# Nanobody mutations at the interface with a DUF3224 protein

The starting design was a 113-residue nanobody (VHH) modelled against a DUF3224 domain-containing protein from the Terrabacteria group. All structures and binding effects here came from computation, not measurement.

Target sequence: MCVCHTYSRVMTTTTELKLQIGSWDENPYREFDDGRKFTRAEVALADADAGLQASYEGLMFYAADGTSSYVTLMQITGTLDGRSGSFVLTGSGNYDGTTAAGESRIVPGSGTGELAGISGSASSSSTHEDYPVMPLTLQYDLG

Starting nanobody: QVQLVESGGGLVQPGRSLRLSCAASGYTLSKKLVAWYRQAPGKQRELVASINGNGGTKYADSVKGRFTISRDNGKNTVYLQMNSLKPEDTAVYYCNVFLDNYWGQGTQVTVSS

Backbone model:
């Protein structure tokens, strides 16, 4: 009598990643007299325990007080919960002077290999205490 | 106005030591992610050392075991102790608050015979 378990096909899997920042290359491309600026960031990350690598590109706007808003693209490659492939996240976030927090979504059609058809979302929250770790909570479905 | 001011650079012989200071005004460095970067002529700027809000530190492989980053909250200052200096350490050294993207103007370190 196990009929009640046949509905799990639509269940979202939650995976917590601890992406270690290996490099962070960030350069201004527009600066203002009042201290505001735009930068471009290129970041390499890995979660060795999960067998994942990530590359992240961001466009950042910094207000004069050091707070920021940003948009991001991140490719994740490797083994997610036993399945090999890659996928892309697109998102945005804010740094409020204490916490950098953002939301992202898996780009439709970006999954490859055993991750083909992956869909879902992710969130991140980091403070001055988390470096060199960028935490990422991923919620996904494989169809 | 937030200012980060680096000091303590200079000309030293190989094998000697220097201590760099990064003093902040208009901003409190306690519990902040602070980093030292360096840039040699014709090279890209590189991360040297960082100290996070919990006091955790990270170092570039080229300086590990020779450089120590530390923080004195009473003086609102972050230090880089540089021991066993080599000619390859010659660069302008910059202090940075990572998340806020604040930068100092840098201090020159030259290691030469």
């Amino acid at each position: 009598m196990c009929v009640c378990h046949t509905y799990s096909r639509v269940m979202t899997t939650t995976t917590e990643l601890k992406l270690q920042i290996g490099s962070w290359d960030e350069n201004p491309y527009r600066e203002f007299d009042d201290g505001r600026k735009f930068t471009r960031a290129e970041v390499a990350l890995a979660d060795a325990d999960a067998g994942l690598q990530a590359s992240y590109e961001g466009l950042m706007f910094y207000a004069a007080d050091g707070t920021s808003s940003y948009v991001t693209l991140m490719q994740i490659t490797g083994t997610l919960d036993g399945r090999s492939g890659s996928f892309v996240l697109t998102g945005s976030g804010n740094y409020d002077g204490t916490t950098a927090a953002g939301e992202s979504r898996i780009v439709p059609g970006s999954g490859t290999g055993e991750l083909a058809g992956i869909s879902g979302s992710a969130s991140s929250s980091s403070t001055h205490e988390d470096y060199p770790v960028m935490p990422l909570t991923l919620q996904y479905d494989l169809g | 106005q937030v200012q980060l001011v680096e000091s303590g650079g200079g000309l030293v012989q190989p094998g000697r030591s220097l201590r760099l200071s990064c003093a902040a005004s208009g901003y409190t460095l306690s519990k902040k992610l602070v980093a030292w970067y360096r840039q040699a002529p014709g090279k890209q700027r590189e991360l040297v050392a960082s100290i996070n809000g919990n006091g955790g530190t990270k170092y570039a492989d080229s300086v590990k075991g020779r450089f120590t980053i530390s923080r004195d909250n009473g003086k609102n200052t972050v230090y880089l102790q540089m021991n066993s200096l080599k000619p390859e350490d010659t660069a302008v050294y910059y202090c940075n608050v990572f998340l806020d993207n604040y930068w100092g103007q840098g201090t020159q370190v030259t290691v030469s015979s």

Numbering is sequential along each chain, not by an antibody scheme. The nanobody's CDR1 and CDR2 met the target's His128, Glu129, Tyr131 and Pro132. CDR3 lay across target Trp24 and Tyr95 and reached Glu26, Lys37 and Tyr62, while the binder's framework Arg45 hydrogen-bonded to the target's Glu26 backbone. This design was the first parent sequence.

## 1. N101I

Binder Asn101, in CDR3, hydrogen-bonded to target Glu26, Lys37 and Tyr62. The variant was predicted to lose much of its affinity and was dropped. It had no reliable pose; a branched hydrocarbon probably suited these polar neighbours poorly.

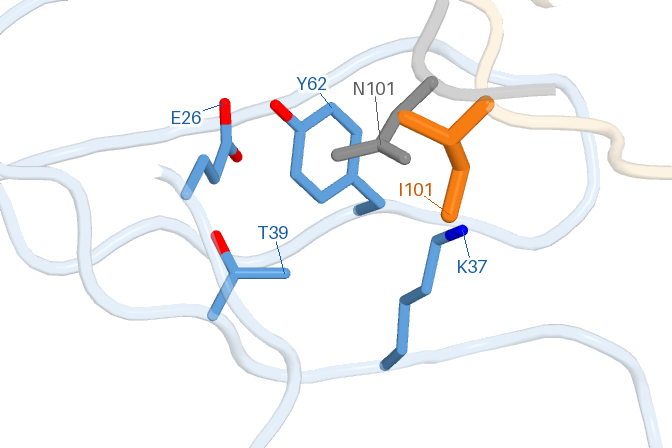
N101I laid onto the parent's pose near target Glu26, Lys37 and Tyr62, with the old side chain gray, the new one orange and target residues blue. Each close-up shows one of several predicted models, with close polar atoms joined by dashes; some don't hold up in repeat predictions, and the text doesn't count them.

## 2. N52Q

Binder Asn52, in CDR2, hydrogen-bonded to the backbone of target Tyr131. Predicted affinity fell sharply relative to the parent, which was kept. The variant could not be placed with confidence. Glutamine retains the amide, but its extra methylene may have overshot the backbone partner.

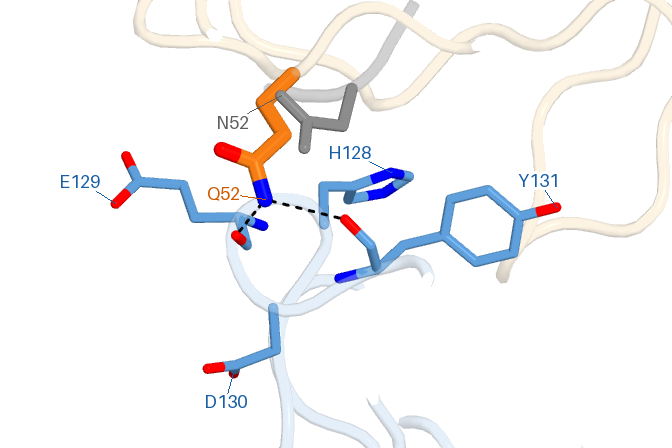
N52Q beside target His128, Glu129, Asp130 and Tyr131.

## 3. L99P

Binder Leu99, in CDR3, rested against target Tyr95, Thr127 and His128. The prediction marked L99P as a far worse binder, and it was discarded. No dependable pose emerged. Proline likely lacked leucine's reach and may also have distorted the loop.

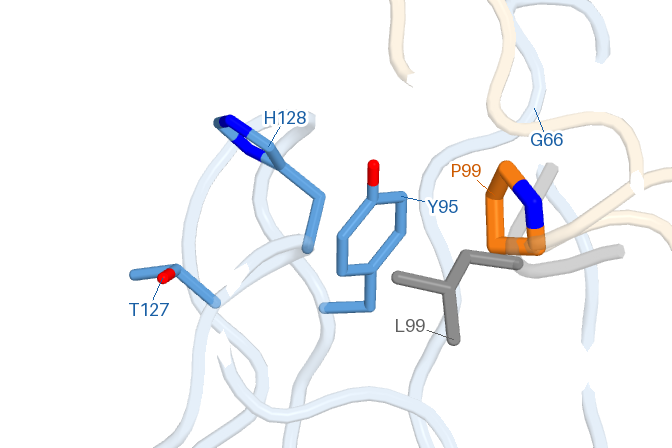
L99P with target Tyr95, Thr127 and His128.

## 4. N52E

This mutation put an acid in place of binder Asn52, which bonded to the target's Tyr131 backbone. In the computational screen it greatly weakened binding, so the parent stood. The pose was uncertain. Glutamate is longer, cannot donate a hydrogen bond when charged, and may have been repelled by target Glu129.

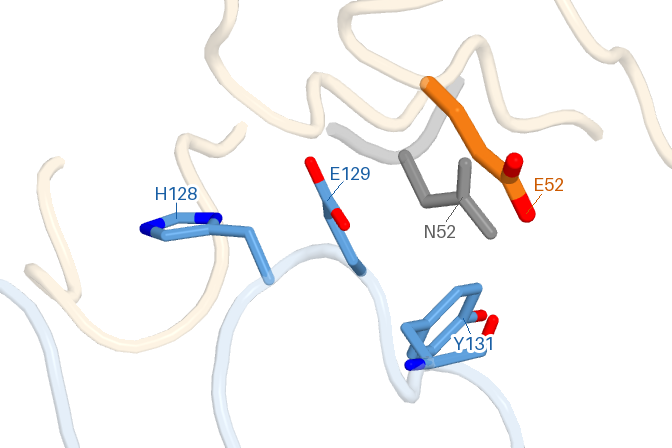
N52E near target His128, Glu129 and Tyr131.

## 5. N54R/D100H

Binder Asn54 (CDR2) touched target Glu129, and binder Asp100 (CDR3) lay against target Tyr95 and hydrogen-bonded to it. Modelled engagement of the target waned steeply, and neither mutation was kept. No trustworthy pose resulted. Losing the Tyr95 bond was a possible cause, but the two effects could not be separated.

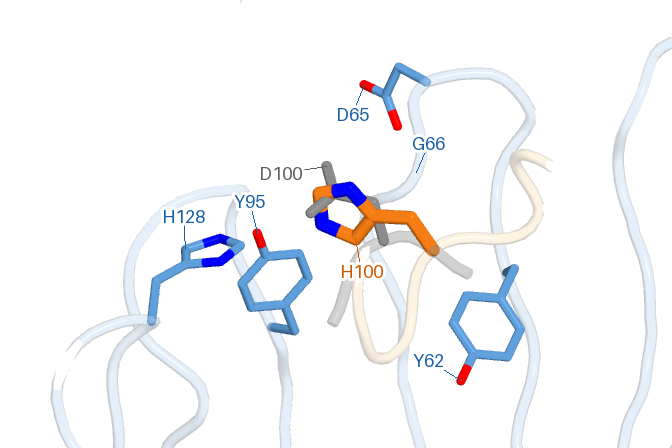
D100H, with the variant laid onto the parent's pose, near target Tyr62, Tyr95 and His128.

## 6. Y27S

Binder Tyr27, in CDR1, only grazed target His128. The variant was predicted to perform worse than the parent and was set aside. Ser27 made no lasting target contact. So small a change in contacts hardly explained the loss; the ring may have supported the shape of CDR1.

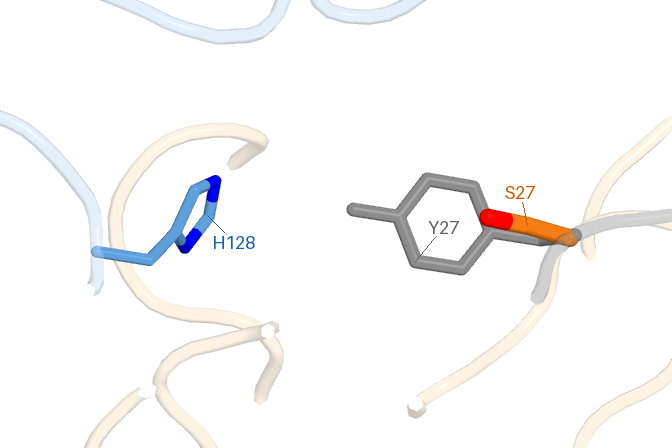
Y27S and target His128.

## 7. F98I

Binder Phe98, in CDR3, leaned on target Trp24. The variant was predicted to gain affinity and became the parent sequence.

Ile98 kept that contact. The binder's framework Tyr37 gained a hydrogen bond to the target's Trp24 backbone, while binder Asn101 lost its bonds to target Glu26 and Tyr62. The smaller hydrophobic side chain may have let the framework settle closer in this pose.

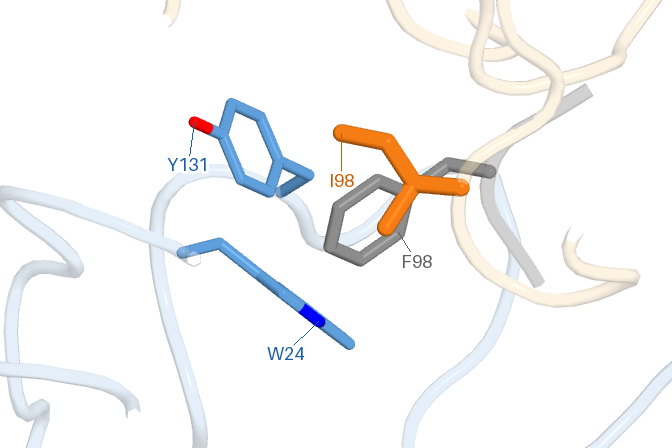
F98I beside target Trp24 and Tyr131.

## 8. N52S

In the new parent, binder Asn52 hydrogen-bonded to the backbones of target Glu129 and Tyr131. Computed affinity decreased with serine, and asparagine stayed. Ser52 only brushed target His128, Glu129 and Tyr131, although binder Asn54 picked up a bond to the Glu129 backbone. Serine seemed too short, just as glutamine and glutamate had seemed too long.

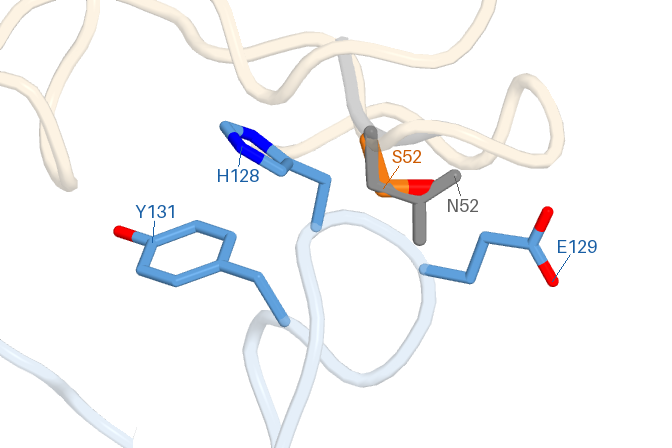
N52S with target His128, Glu129 and Tyr131.

## 9. I98Y/D100T

Binder Ile98 contacted target Trp24, and binder Asp100 hydrogen-bonded to target Tyr95. The pair was predicted to make a much poorer binder and was not carried forward. With no credible pose and two simultaneous mutations, neither could be singled out, though this was the second costly variant to replace Asp100.

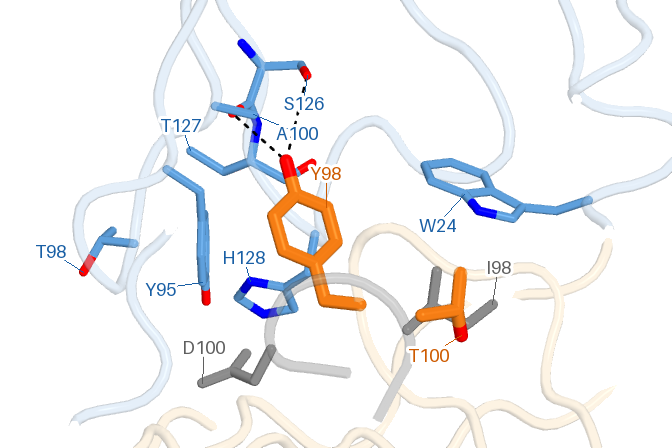
I98Y/D100T among target Trp24, Tyr95, Thr127 and His128.

## 10. I98F/N101D

Binder Ile98 sat against target Trp24, while binder Asn101 bonded to target Lys37 and touched Tyr62. The screen predicted greatly weakened binding, leaving the parent in place.

Phe98 contacted target Trp24 and Tyr131. Asp101 formed a salt bridge with target Lys37 but also came close to Glu26, and that repulsion may have outweighed the bridge. Binder Tyr37 and Lys58 lost their bonds to the backbones of target Trp24 and Ile21, respectively. Reversing the helpful F98I could also have contributed.

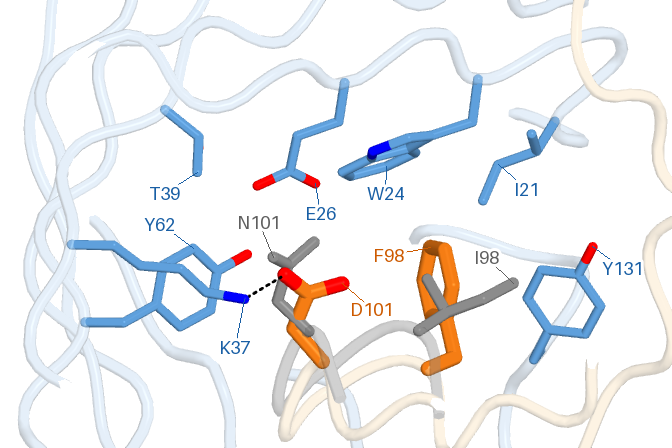
I98F/N101D near target Trp24, Glu26, Lys37, Tyr62 and Tyr131.

## 11. L99A

Binder Leu99 lay against target Tyr95 and His128 in this parent. Predicted engagement dropped heavily, and leucine was retained. The variant found no convincing pose. Alanine lacks proline's backbone constraint, so the two results together suggested that leucine's hydrophobic bulk mattered.

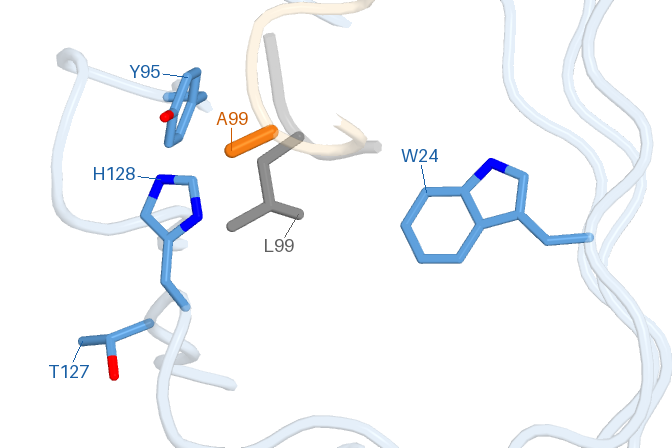
L99A laid onto the parent's pose by target Tyr95, Thr127 and His128.

## 12. N52Y/I98F

Binder Asn52 bonded to the target backbone at Glu129 and Tyr131, and binder Ile98 touched target Trp24. The variant performed far below the parent in the prediction and was dropped. Its placement was unreliable. A ring at 52 may have crowded the target backbone, but its effect was not separated from that of I98F.

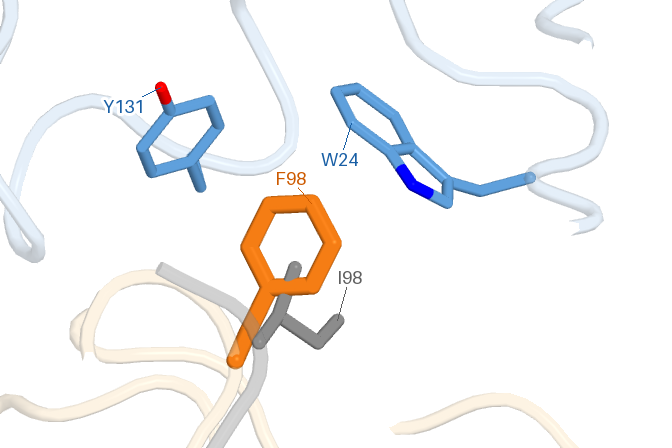
The I98F mutation beside target Trp24 and Tyr131.

## 13. L33G

Binder Leu33, in CDR1, contacted target His128 and Tyr131 and bonded to His128 through its backbone. The variant was expected to lose affinity, so the parent was unchanged.

Gly33 kept only the backbone bond. Binder Tyr37, Asn52 and Lys58 lost bonds to the target backbone at Trp24, Tyr131 and Ile21, respectively. New contacts, from binder Tyr37 to target Trp24 and binder Gln44 to target Ser23 and Asp25, apparently did not compensate.

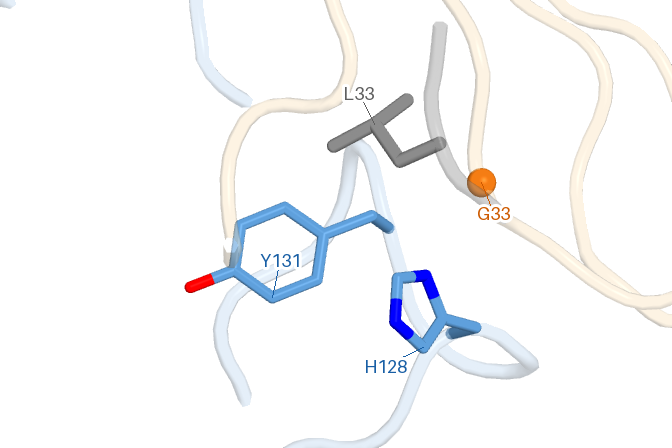
L33G with target His128 and Tyr131.

## 14. L33G/N101G

This variant removed the side chains of binder Leu33, which touched target His128 and Tyr131, and binder Asn101, which met target Lys37 and Tyr62. Predicted affinity increased, and the double mutant became the parent.

Gly33 and Gly101 kept their backbone bonds to target His128 and Lys37. The bonds lost with L33G alone were lost again, but binder Tyr37 now contacted target Ile21 and Trp24, and binder Arg45 formed a backbone-to-backbone bond with Trp24. Since L33G alone had been unfavorable, N101G made the difference in this background, perhaps by letting the framework seat against the target strand. N101G was not tested alone.

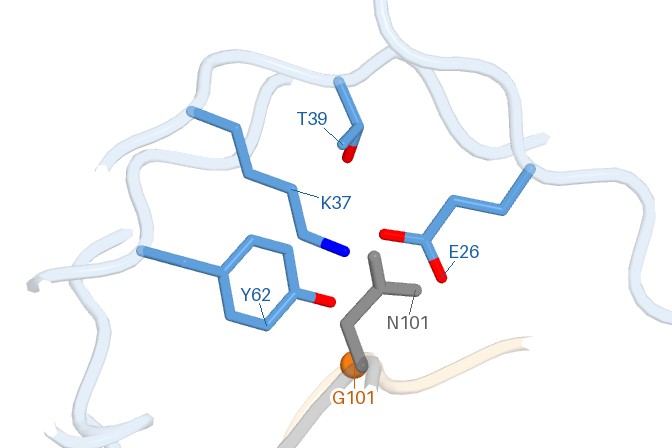
The N101G mutation near target Glu26, Lys37 and Tyr62.

## 15. I98Y

Binder Ile98 now touched target Trp24 and Tyr131. The prediction marked the tyrosine variant as a better binder, and it became the parent.

Tyr98 spread across target Ile21, Trp24, Thr127, His128 and Tyr131. Binder Leu47, Asn52 and Leu99 gained contacts with target Gly22, Tyr131 and Ser126, respectively, while binder Tyr37 left target Ile21. The glycines may have made room for a large ring, which would explain why aromatics at 98 had fared less well alongside Leu33.

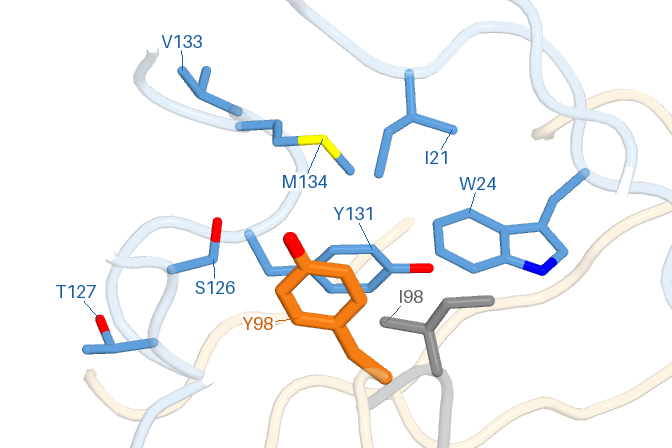
I98Y among target Ile21, Trp24, Thr127 and Tyr131.

## 16. G101E

Binder Gly101 held target Lys37 through a backbone hydrogen bond. The screen predicted weaker binding with glutamate, and glycine was kept.

Glu101 touched target Trp24 and Tyr62 but lacked that bond and sat near target Glu26, suggesting the same repulsion as with aspartate. Binder Ser50 gained contact with target Pro132, but binder Arg45, Leu47 and Tyr98 lost contact with target Asp25, Gly22 and His128, respectively.

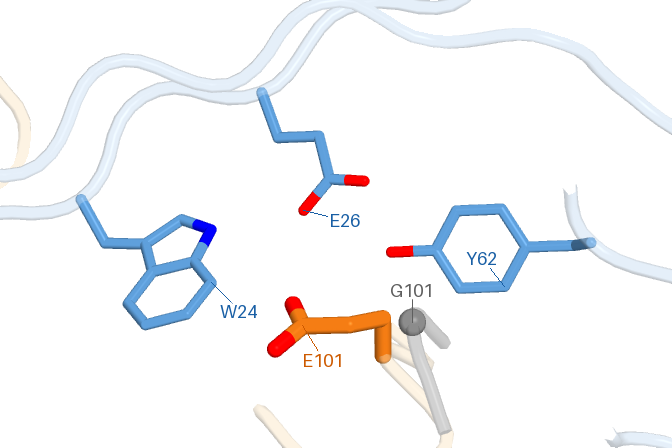
G101E beside target Trp24, Glu26 and Tyr62.

## What the target favored

The best design, from variant 15, carried L33G/F98Y/N101G relative to the start. It was predicted to bind far better than the starting design, with a confidently modelled interface.

Final nanobody: QVQLVESGGGLVQPGRSLRLSCAASGYTLSKKGVAWYRQAPGKQRELVASINGNGGTKYADSVKGRFTISRDNGKNTVYLQMNSLKPEDTAVYYCNVYLDGYWGQGTQVTVSS

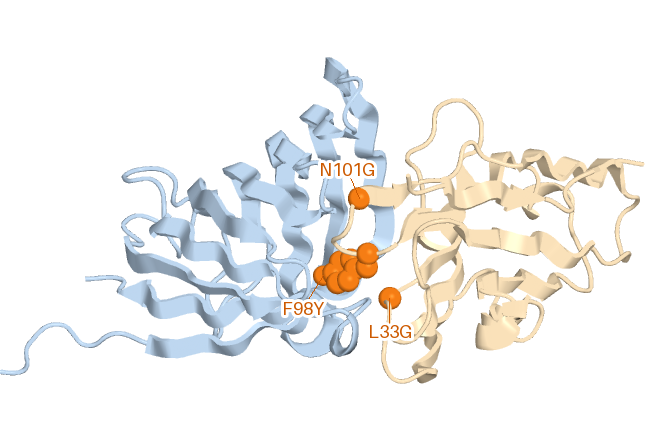
The final complex, with the target pale blue, the binder pale orange and side chains that differ from the start as orange spheres.

The predictions favored covering the target's aromatic residues while keeping close backbone contacts. Binder position 98 suited tyrosine, spanning target Trp24 and Tyr131, once glycines occupied 33 and 101; before that, isoleucine had beaten phenylalanine. Position 99 needed leucine's bulk against target Tyr95 and His128, and position 52 preferred asparagine's short amide beside the target's Glu129 backbone. Binder Tyr27 was worth retaining. So, tentatively, was Asp100 with its bond to target Tyr95, although it was only ever replaced in double mutants.

Backbone bonds tied binder Gly33 and Gly53 to target His128, and binder Gly101 to target Lys37. The framework also carried the interface, with binder Arg45 and Leu47 pairing with the target backbone at Trp24 and Gly22.

The predictions argued against isoleucine at binder position 101, or an acid there near target Glu26. They also disfavored lengthening or shortening Asn52, trimming Leu99, and removing the Leu33 side chain without the accompanying N101G.